The target was a Rieske domain-containing protein from Biomphalaria glabrata, or possibly one domain of it: MAEPIFACTMKDLQQNGDRKRMTIDGKDIFILLHKGQLFAFDSFCYHAGGPLYLGDIKDTSEYSCIVCPWHKYKLTVQSGEGLYYSLNPQDLKSPPQLCSKGAKQRTHVVTRQEDRLYITFSYTVKPLGTVESDHYNGLLIK

The starting binder was a 77-residue minibinder: QPVTMRAIRREGDYAYVNFFSESEVVDPFAALRRGQEAVRELEEKPAKPDEPEDALFVFDKNGKLVRAELHQPPPPQ

Backbone model:
Amino acid sequence: MAEPIFACTMKDLQQNGDRKRMTIDGKDIFILLHKGQLFAFDSFCYHAGGPLYLGDIKDTSEYSCIVCPWHKYKLTVQSGEGLYYSLNPQDLKSPPQLCSKGAKQRTHVVTRQEDRLYITFSYTVKPLGTVESDHYNGLLIK
Amino acid sequence: QPVTMRAIRREGDYAYVNFFSESEVVDPFAALRRGQEAVRELEEKPAKPDEPEDALFVFDKNGKLVRAELHQPPPPQ
Repeated sequence: MAEPIFACTMKDLQQNGDRKRMTIDGKDIFILLHKGQLFAFDSFCYHAGGPLYLGDIKDTSEYSCIVCPWHKYKLTVQSGEGLYYSLNPQDLKSPPQLCSKGAKQRTHVVTRQEDRLYITFSYTVKPLGTVESDHYNGLLIK
Repeated sequence: QPVTMRAIRREGDYAYVNFFSESEVVDPFAALRRGQEAVRELEEKPAKPDEPEDALFVFDKNGKLVRAELHQPPPPQ
């Protein structure tokens, strides 16, 4: 079981616009506060390594996503799933349907003790295999 | 708006064709026509990981569209 690592204070996060990028134990990640919940992601989008940490949040009745600024890939805030629109191949005029490609973006657990925020990395929690964003883990070495 | 085929790869009985549009919004009928042409003409184009892609269209061995996926909703009709 990976040990929680101190990341920042809640006050620091909020003063930084509810989002804070950092390097912890050689990993480039960011923490997001959204609608009273805390989330953490690897900083670089699974698609092409774009700066996901700069992405806009899009909320609809169906999902809450961060949208990578490079190619507009949508990653669910709750679980790092890649969202896309599916068309009916027998009728391209039909309304598109919002679908998930499954988990694509590495997420981590954020826990809070008073004003302190801690990250528990998911790389070693279980041997469940990799997610595609892991490919871009080492793009920013210092 | 023009649609550009970025890649076509074949796995088993399927051709996977990736498209790009400068407007980020792919016209599905333009992509269908371009993809059917690429399948029919046996075109080959390997993917480059650093190139943007906005859509994936998948065709069976007979050139029939079996899957179509977009990053943005298509333009209204």

The site centred on the target strand running from L83 to L87. The binder's fourth strand lay alongside it, with backbone hydrogen bonds from A68 to target L87 and from L70 to target Y85. On one side, the binder's first helix and L65 gathered around a target loop bearing P89, L92 and K93. On the other, binder H71 met target Y73 and K74.

Every structure and every effect on binding here came from prediction, so they are presumably reasonable guesses, but none was measured. Each variant was built on the best design so far, the incumbent, and compared with it. Substitutions always refer to the binder.

The first variant was E69K, at a glutamate in the pairing strand that lay against target Y84. Predicted affinity was far lower. No reliable binding pose emerged. Reversing the charge may have been costly near a site with several lysines, although the glutamate had shown no salt bridge.

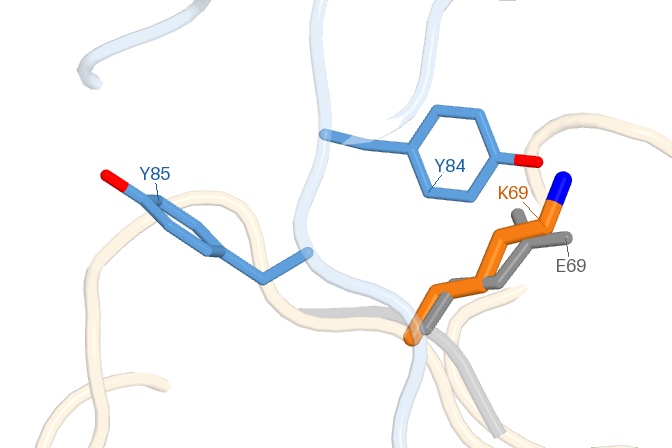
E69K near target Y84 and Y85, with the old side chain in gray, the new one in orange and target residues in blue. The close-ups each come from a single predicted structure, whose polar contacts are dashed; only those that persist from model to model count as bonds in the text.

Next came E24L+P28F+L70R. Loop residue E24 had grazed target K72, helix residue P28 had rested on target L87 and L92, and L70 had paired with target Y85 while touching L87. The variant was predicted to bind more weakly. R70 preserved the contacts of L70, but L24 found no stable partner, F28 only brushed target L92, and binder L32 lost that leucine. New hydrogen bonds to target Y73 and H71 apparently did not offset the looser helix packing.

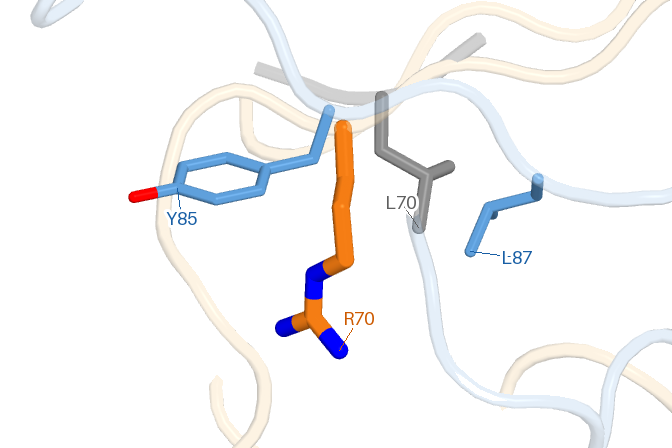
L70R beside target Y85 and L87.

In A68L+E69M+Q72F, two strand residues changed: A68, which paired with and packed against target L87, and E69, which touched target Y84. Q72, in the following loop, had only skimmed target K74 and Y85. The combination was expected to reduce affinity sharply. The binder could not be placed with confidence. Crowding at 68 or loss of the acid at 69 could have been responsible.

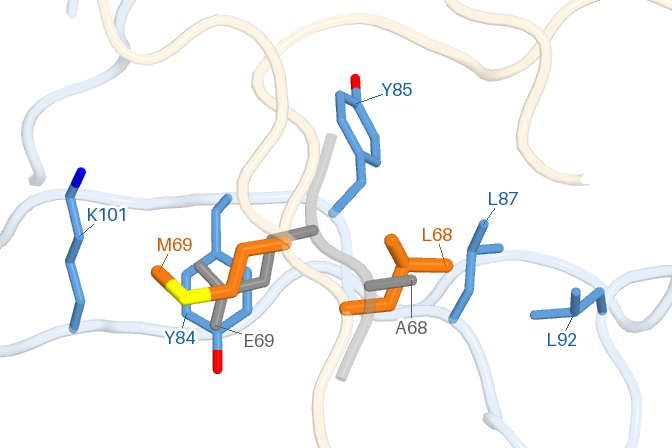
A68L and E69M among target Y84, Y85, L87, L92 and K101.

L32A+E69D+H71Q altered the helix's contact with target L92, the strand's contact with target Y84, and the histidine that lay on target Y73 and hydrogen-bonded through its backbone to target K74. Predicted binding was improved, and this variant became the incumbent. A32 hardly reached target L92, while D69 stayed on Y84. Q71 kept the packing on target Y73 and formed hydrogen bonds to target K101 and the backbone of target L83. Binder E53 also gained a backbone hydrogen bond to target Y73. The glutamine's amide, able both to donate and to accept hydrogen bonds, was a plausible source of the gain, though it was not tested alone.

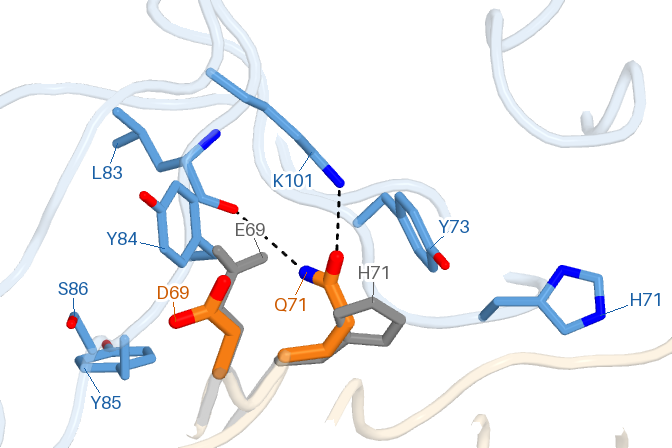
H71Q and E69D with target Y73, L83, Y84 and K101 among the surrounding residues.

E51S shortened a loop residue that had made glancing contact with target H47. Predicted binding was essentially unchanged, and the incumbent stayed. The serine had no lasting contact, and packing was lost between binder P28 and target L92 and between binder P52 and target H71. These contacts seemed to matter little.

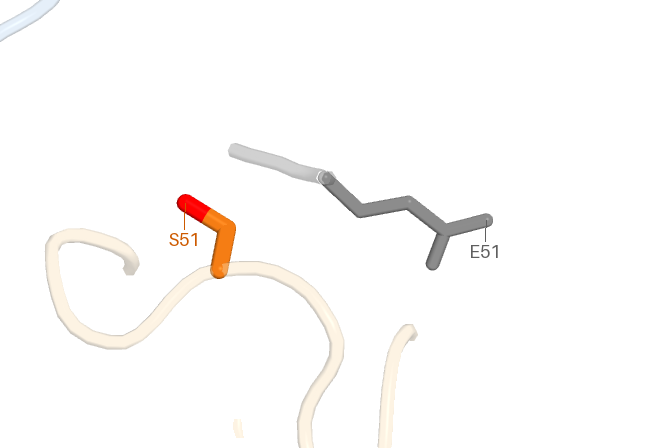
E51S, with the earlier binder laid onto the new pose and no target residue close enough to draw.

L65W put a large aromatic ring in place of the loop leucine that sat against target P89 and L92. This variant was predicted to bind far more weakly. It had no dependable pose, which suggested that a greasy side chain was not enough here and that its size and shape mattered too.

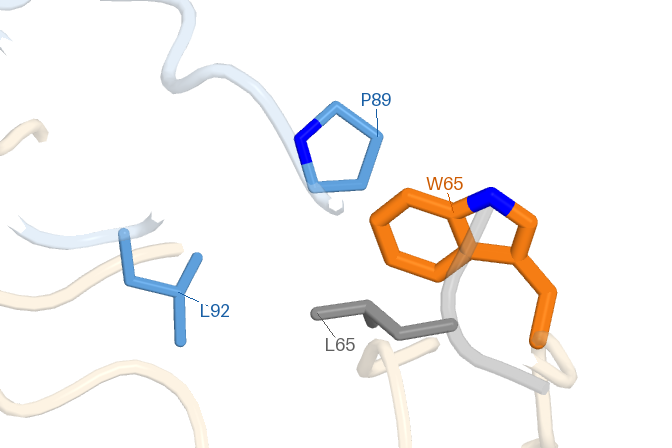
L65W near target P89 and L92, overlaid on the earlier design's pose.

F29L+Q71Y+Q72N followed. Helix residue F29 had covered target L92 and K93, Q71 had linked target Y73, L83 and K101, and Q72 had hydrogen-bonded to the backbone of target K72. Predicted affinity was lower. L29 reached only target L92, Y71 retained the packing on target Y73 without either hydrogen bond, and the shorter N72 scarcely met target K72. Each position gave something up, so the cost may have been shared.

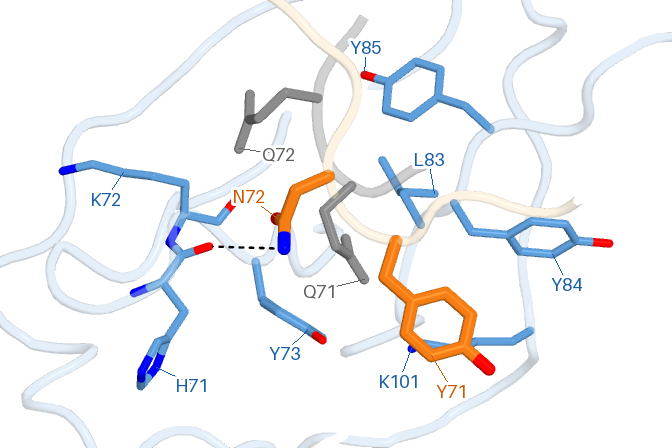
Q71Y and Q72N near target K72, Y73, L83 and K101.

L65Q+D69G+L70A+Q71A replaced the leucine on target P89 and L92 and three consecutive residues that engaged target Y84, Y85, L87 and, through Q71, Y73, L83 and K101. Predicted binding was greatly reduced. No convincing complex formed in the model. Much of the contacting side-chain surface had been removed, and glycine, a poor strand former, may also have loosened the pairing.

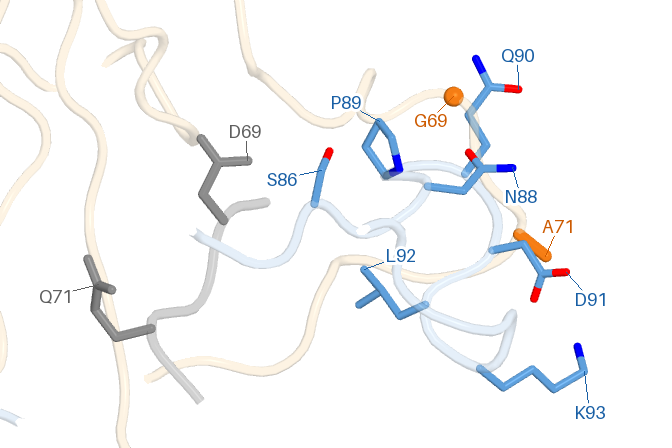
Q71A and D69G overlaid on the earlier design's pose, with target residues including S86, P89 and L92.

With L70R+Q72S+P74L, the changes fell on the strand leucine against target Y85 and L87, the glutamine bonded to target K72, and a tail proline resting on target P96. These substitutions were expected to reduce affinity. Arginine again kept the contacts at 70, presumably using its aliphatic stem. S72 and L74 had no consistent partners, however, and binder Q71 lost its bond to target K101. The likely weakness was a less firmly held segment after the strand.

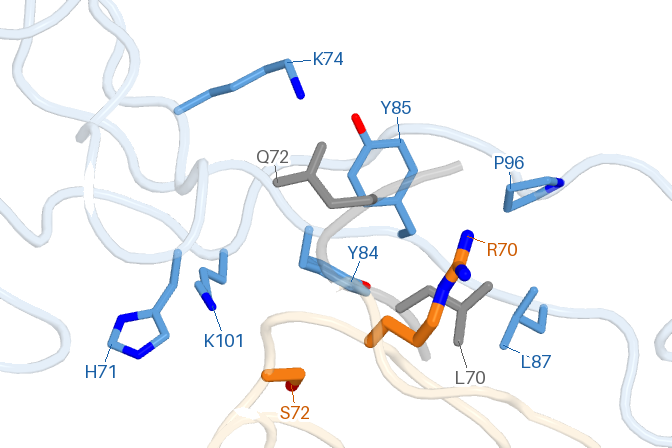
L70R and Q72S near target K74, Y85, L87 and K101.

A68F+Q71I+Q72E changed the alanine against target L87 and both glutamines, which had bonded to target L83, K101 and K72. Predicted affinity was much lower. Yet there were new contacts: F68 spread over target L87, P89 and L92, E72 formed a salt bridge with target K74, and hydrogen bonds appeared to target H47 and S86. The pose had shifted, though. Binder P28 lost target L87 and L92, binder F29 lost target K93, and I71 could only pack on target Y73. The phenyl ring may have gained its contacts by displacing the helix.

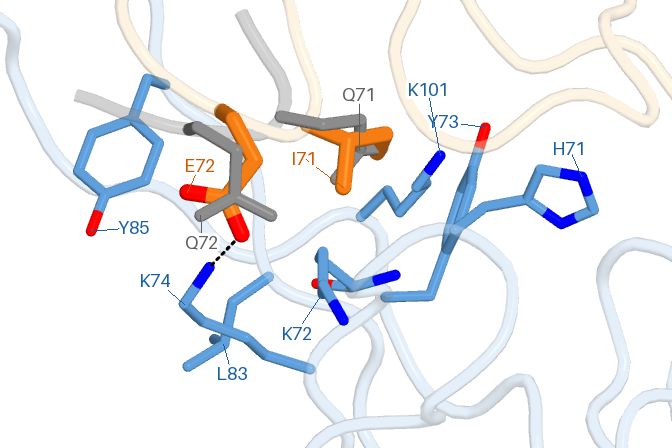
Q71I and Q72E beside target K72, Y73, K74, L83 and K101.

A32I enlarged the helix alanine that had only just reached target L92. It was expected to reduce affinity severely. The model gave no trustworthy pose. Size alone was an unlikely explanation, since the starting leucine had fitted here. Isoleucine branches right next to the backbone, which may have suited this helical position poorly.

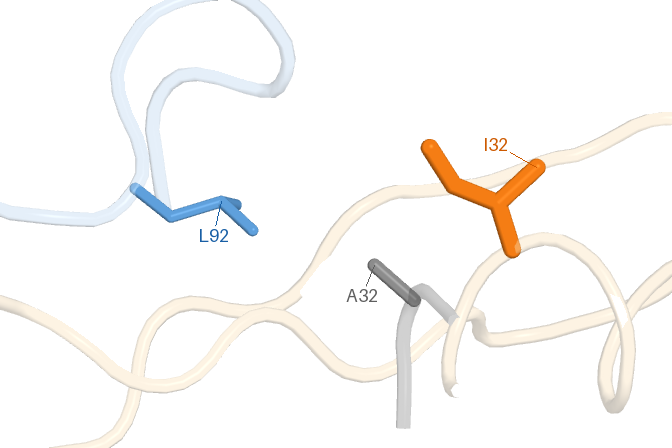
A32I near target L92, overlaid on the earlier design's pose.

L65R returned to the leucine against target P89 and L92, this time with a long, charged side chain. The variant was predicted to bind much more weakly. Its placement was uncertain. Taken with the tryptophan result, this suggested that the nonpolar patch preferred a compact aliphatic partner.

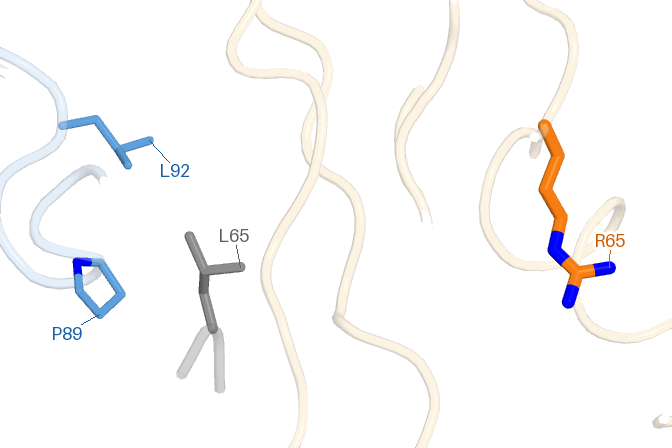
L65R near target P89 and L92, overlaid on the earlier design's pose.

P52S replaced a loop proline that had leaned on target H71. This variant was predicted to bind more tightly and took over as the incumbent. S52 packed against target H47, binder E24 now lay on target H71, and binder L65 gained a backbone hydrogen bond to target Q90, while binder P28 slipped off target L92. As the only substitution, the serine earned the credit. Removing the proline's rigid ring may have let the loops settle more comfortably.

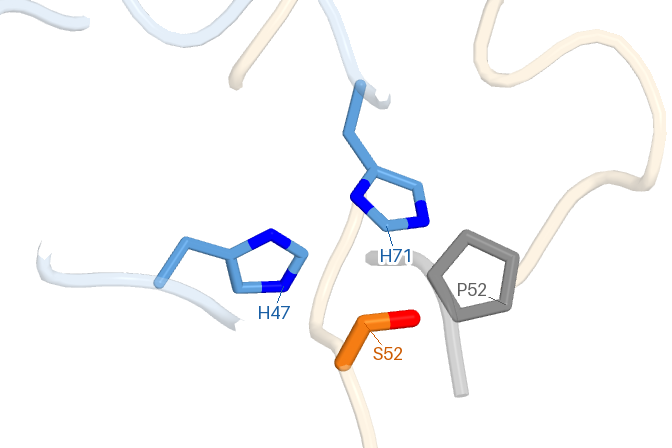
P52S with target H47 and H71.

P28D+F29L+L65F+L70M changed four nonpolar residues. P28 and L70 had touched target L87, with L70 also pairing to target Y85. F29 had covered target L92 and K93, and L65 had met target P89, Q90 and L92. Predicted binding was drastically reduced. No pose was well supported. An acid against leucine and another aromatic ring at 65 were both plausible causes.

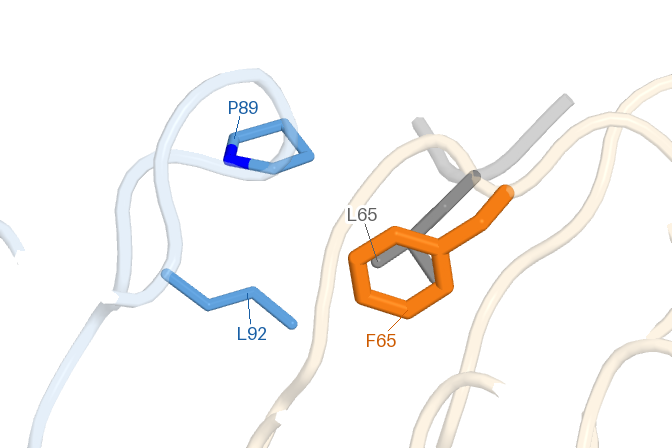
L65F near target P89 and L92, overlaid on the earlier design's pose.

L70W+P73M+P74A+Q77E involved the strand leucine on target Y85 and L87 and three tail residues, which had rested on target Y85, P96 and K93, respectively. Predicted affinity fell a long way. The binder had no clear placement. Tryptophan may have crowded the paired strands, or losing two prolines may have left the tail too flexible.

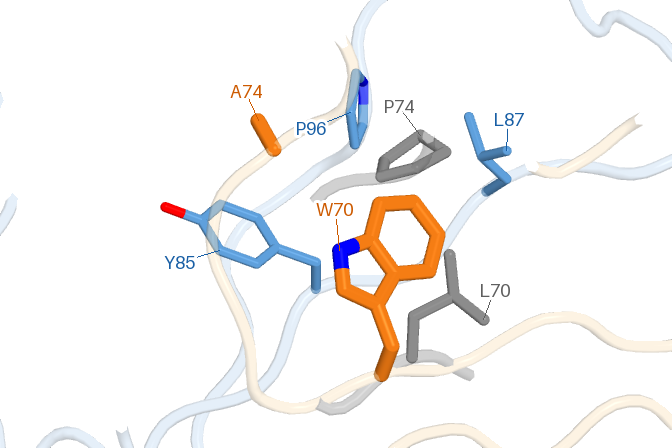
L70W and P74A near target Y85, L87 and P96.

A68V+D69N+Q71P altered the alanine on target L87, the aspartate on target Y84, and the glutamine joining target Y73, L83 and K101. The variant was predicted to bind far more weakly. The model did not settle on a pose. Added bulk at 68, loss of charge at 69 and a proline unable to donate hydrogen bonds could each have contributed.

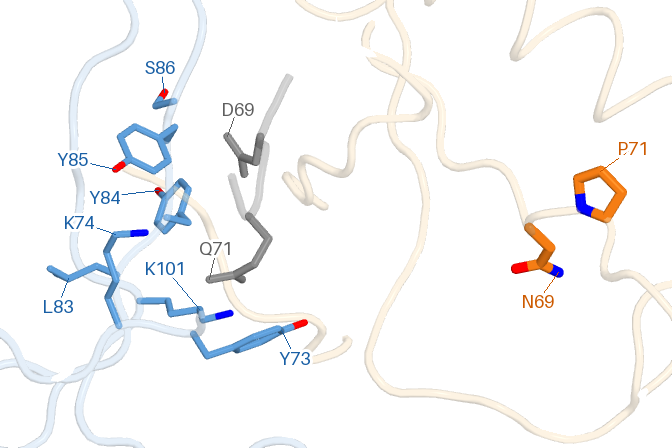
Q71P and D69N overlaid on the earlier design's pose, near target Y73, L83, Y84 and K101.

Then came E24L+A32L+R34I+D69E. E24 had lain on target H71, A32 had grazed target L92, and D69 had touched target Y84, while helix residue R34 had no regular contact. This set was expected to enhance affinity, and it became the incumbent. L24 packed on target H71 and K72, L32 regained its hold on target L92, E69 stayed on target Y84, and I34 remained out of contact. Binder Q72 gained a hydrogen bond to target K74, while binder L65 lost its bond to target Q90. Better nonpolar packing probably helped, though no substitution was isolated. L24 had found no partner in an earlier combination, so its usefulness seemed to depend on context.

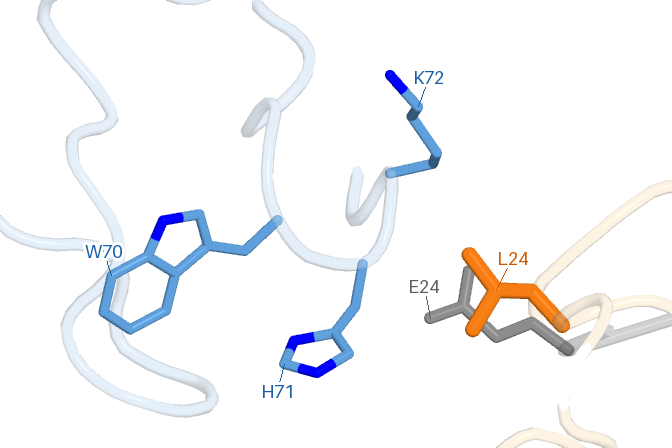
E24L beside target W70, H71 and K72.

D54K+A68L+Q71I reversed the charge of a third-strand aspartate with no persistent target contact, enlarged the alanine on target L87, and replaced the glutamine that engaged target Y73, L83 and K101. Predicted affinity was far lower. No credible pose was found. Crowding at 68 and the missing amide at 71 would fit the earlier results, though the added positive charge could also have played a part.

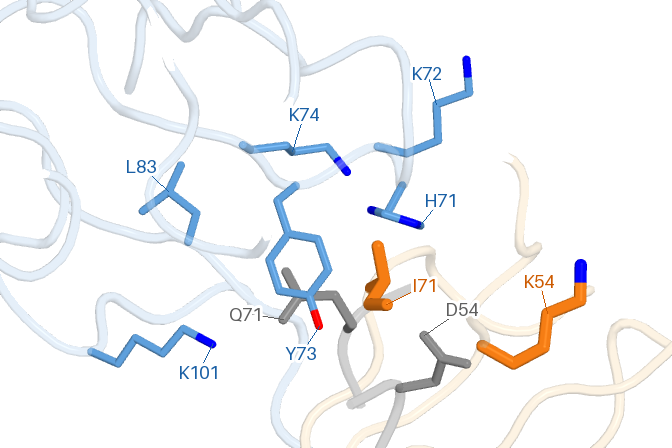
Q71I and D54K near target H71, K72, Y73, K74, L83 and K101.

The best design overall was the one produced by E24L+A32L+R34I+D69E: QPVTMRAIRREGDYAYVNFFSESLVVDPFAALRIGQEAVRELEEKPAKPDESEDALFVFDKNGKLVRAELQQPPPPQ

Because positions 32 and 69 had returned to their original residues, it differed from the start only by E24L+R34I+P52S+H71Q. Its modelled interface was confident, and its predicted affinity was far higher than that of the starting binder.

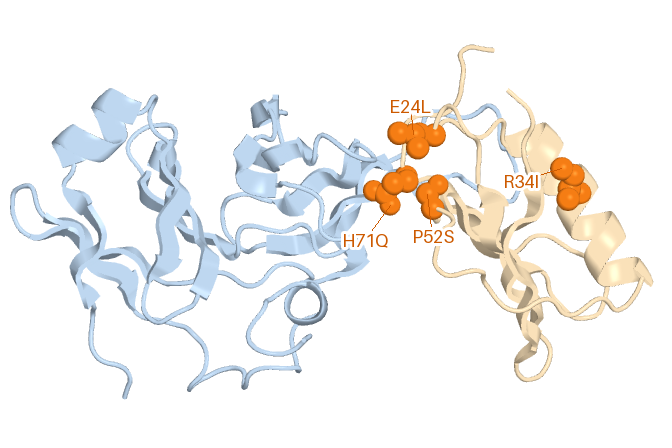
The whole final complex, with the target in pale blue, the binder in pale orange and side chains that differ from the start as orange spheres.

What, then, did this target want? The predictions favored a binder strand paired with target Y85 and L87, with alanine at 68, an acidic residue at 69 and leucine at 70. Just beyond it, they favored glutamine at 71 to pack on target Y73 and bond to target L83 and K101, glutamine at 72 to bond to the target's H71, K72 and K74, and prolines at 73 and 74 against target Y85 and P96. Around target L87 and L92, they favored a nonpolar cluster of binder P28, F29, L32 and L65, with alanine also tolerated at 32. In the binder's loops, they preferred serine to proline at 52 and, less certainly, leucine at 24 against target H71 and K72.

The clearest things to avoid, each predicted to be very costly on its own, were lysine at 69, isoleucine at 32, and tryptophan or arginine at 65. Enlarging A68 or replacing Q71 also accompanied weaker predicted binding every time, although always alongside other substitutions.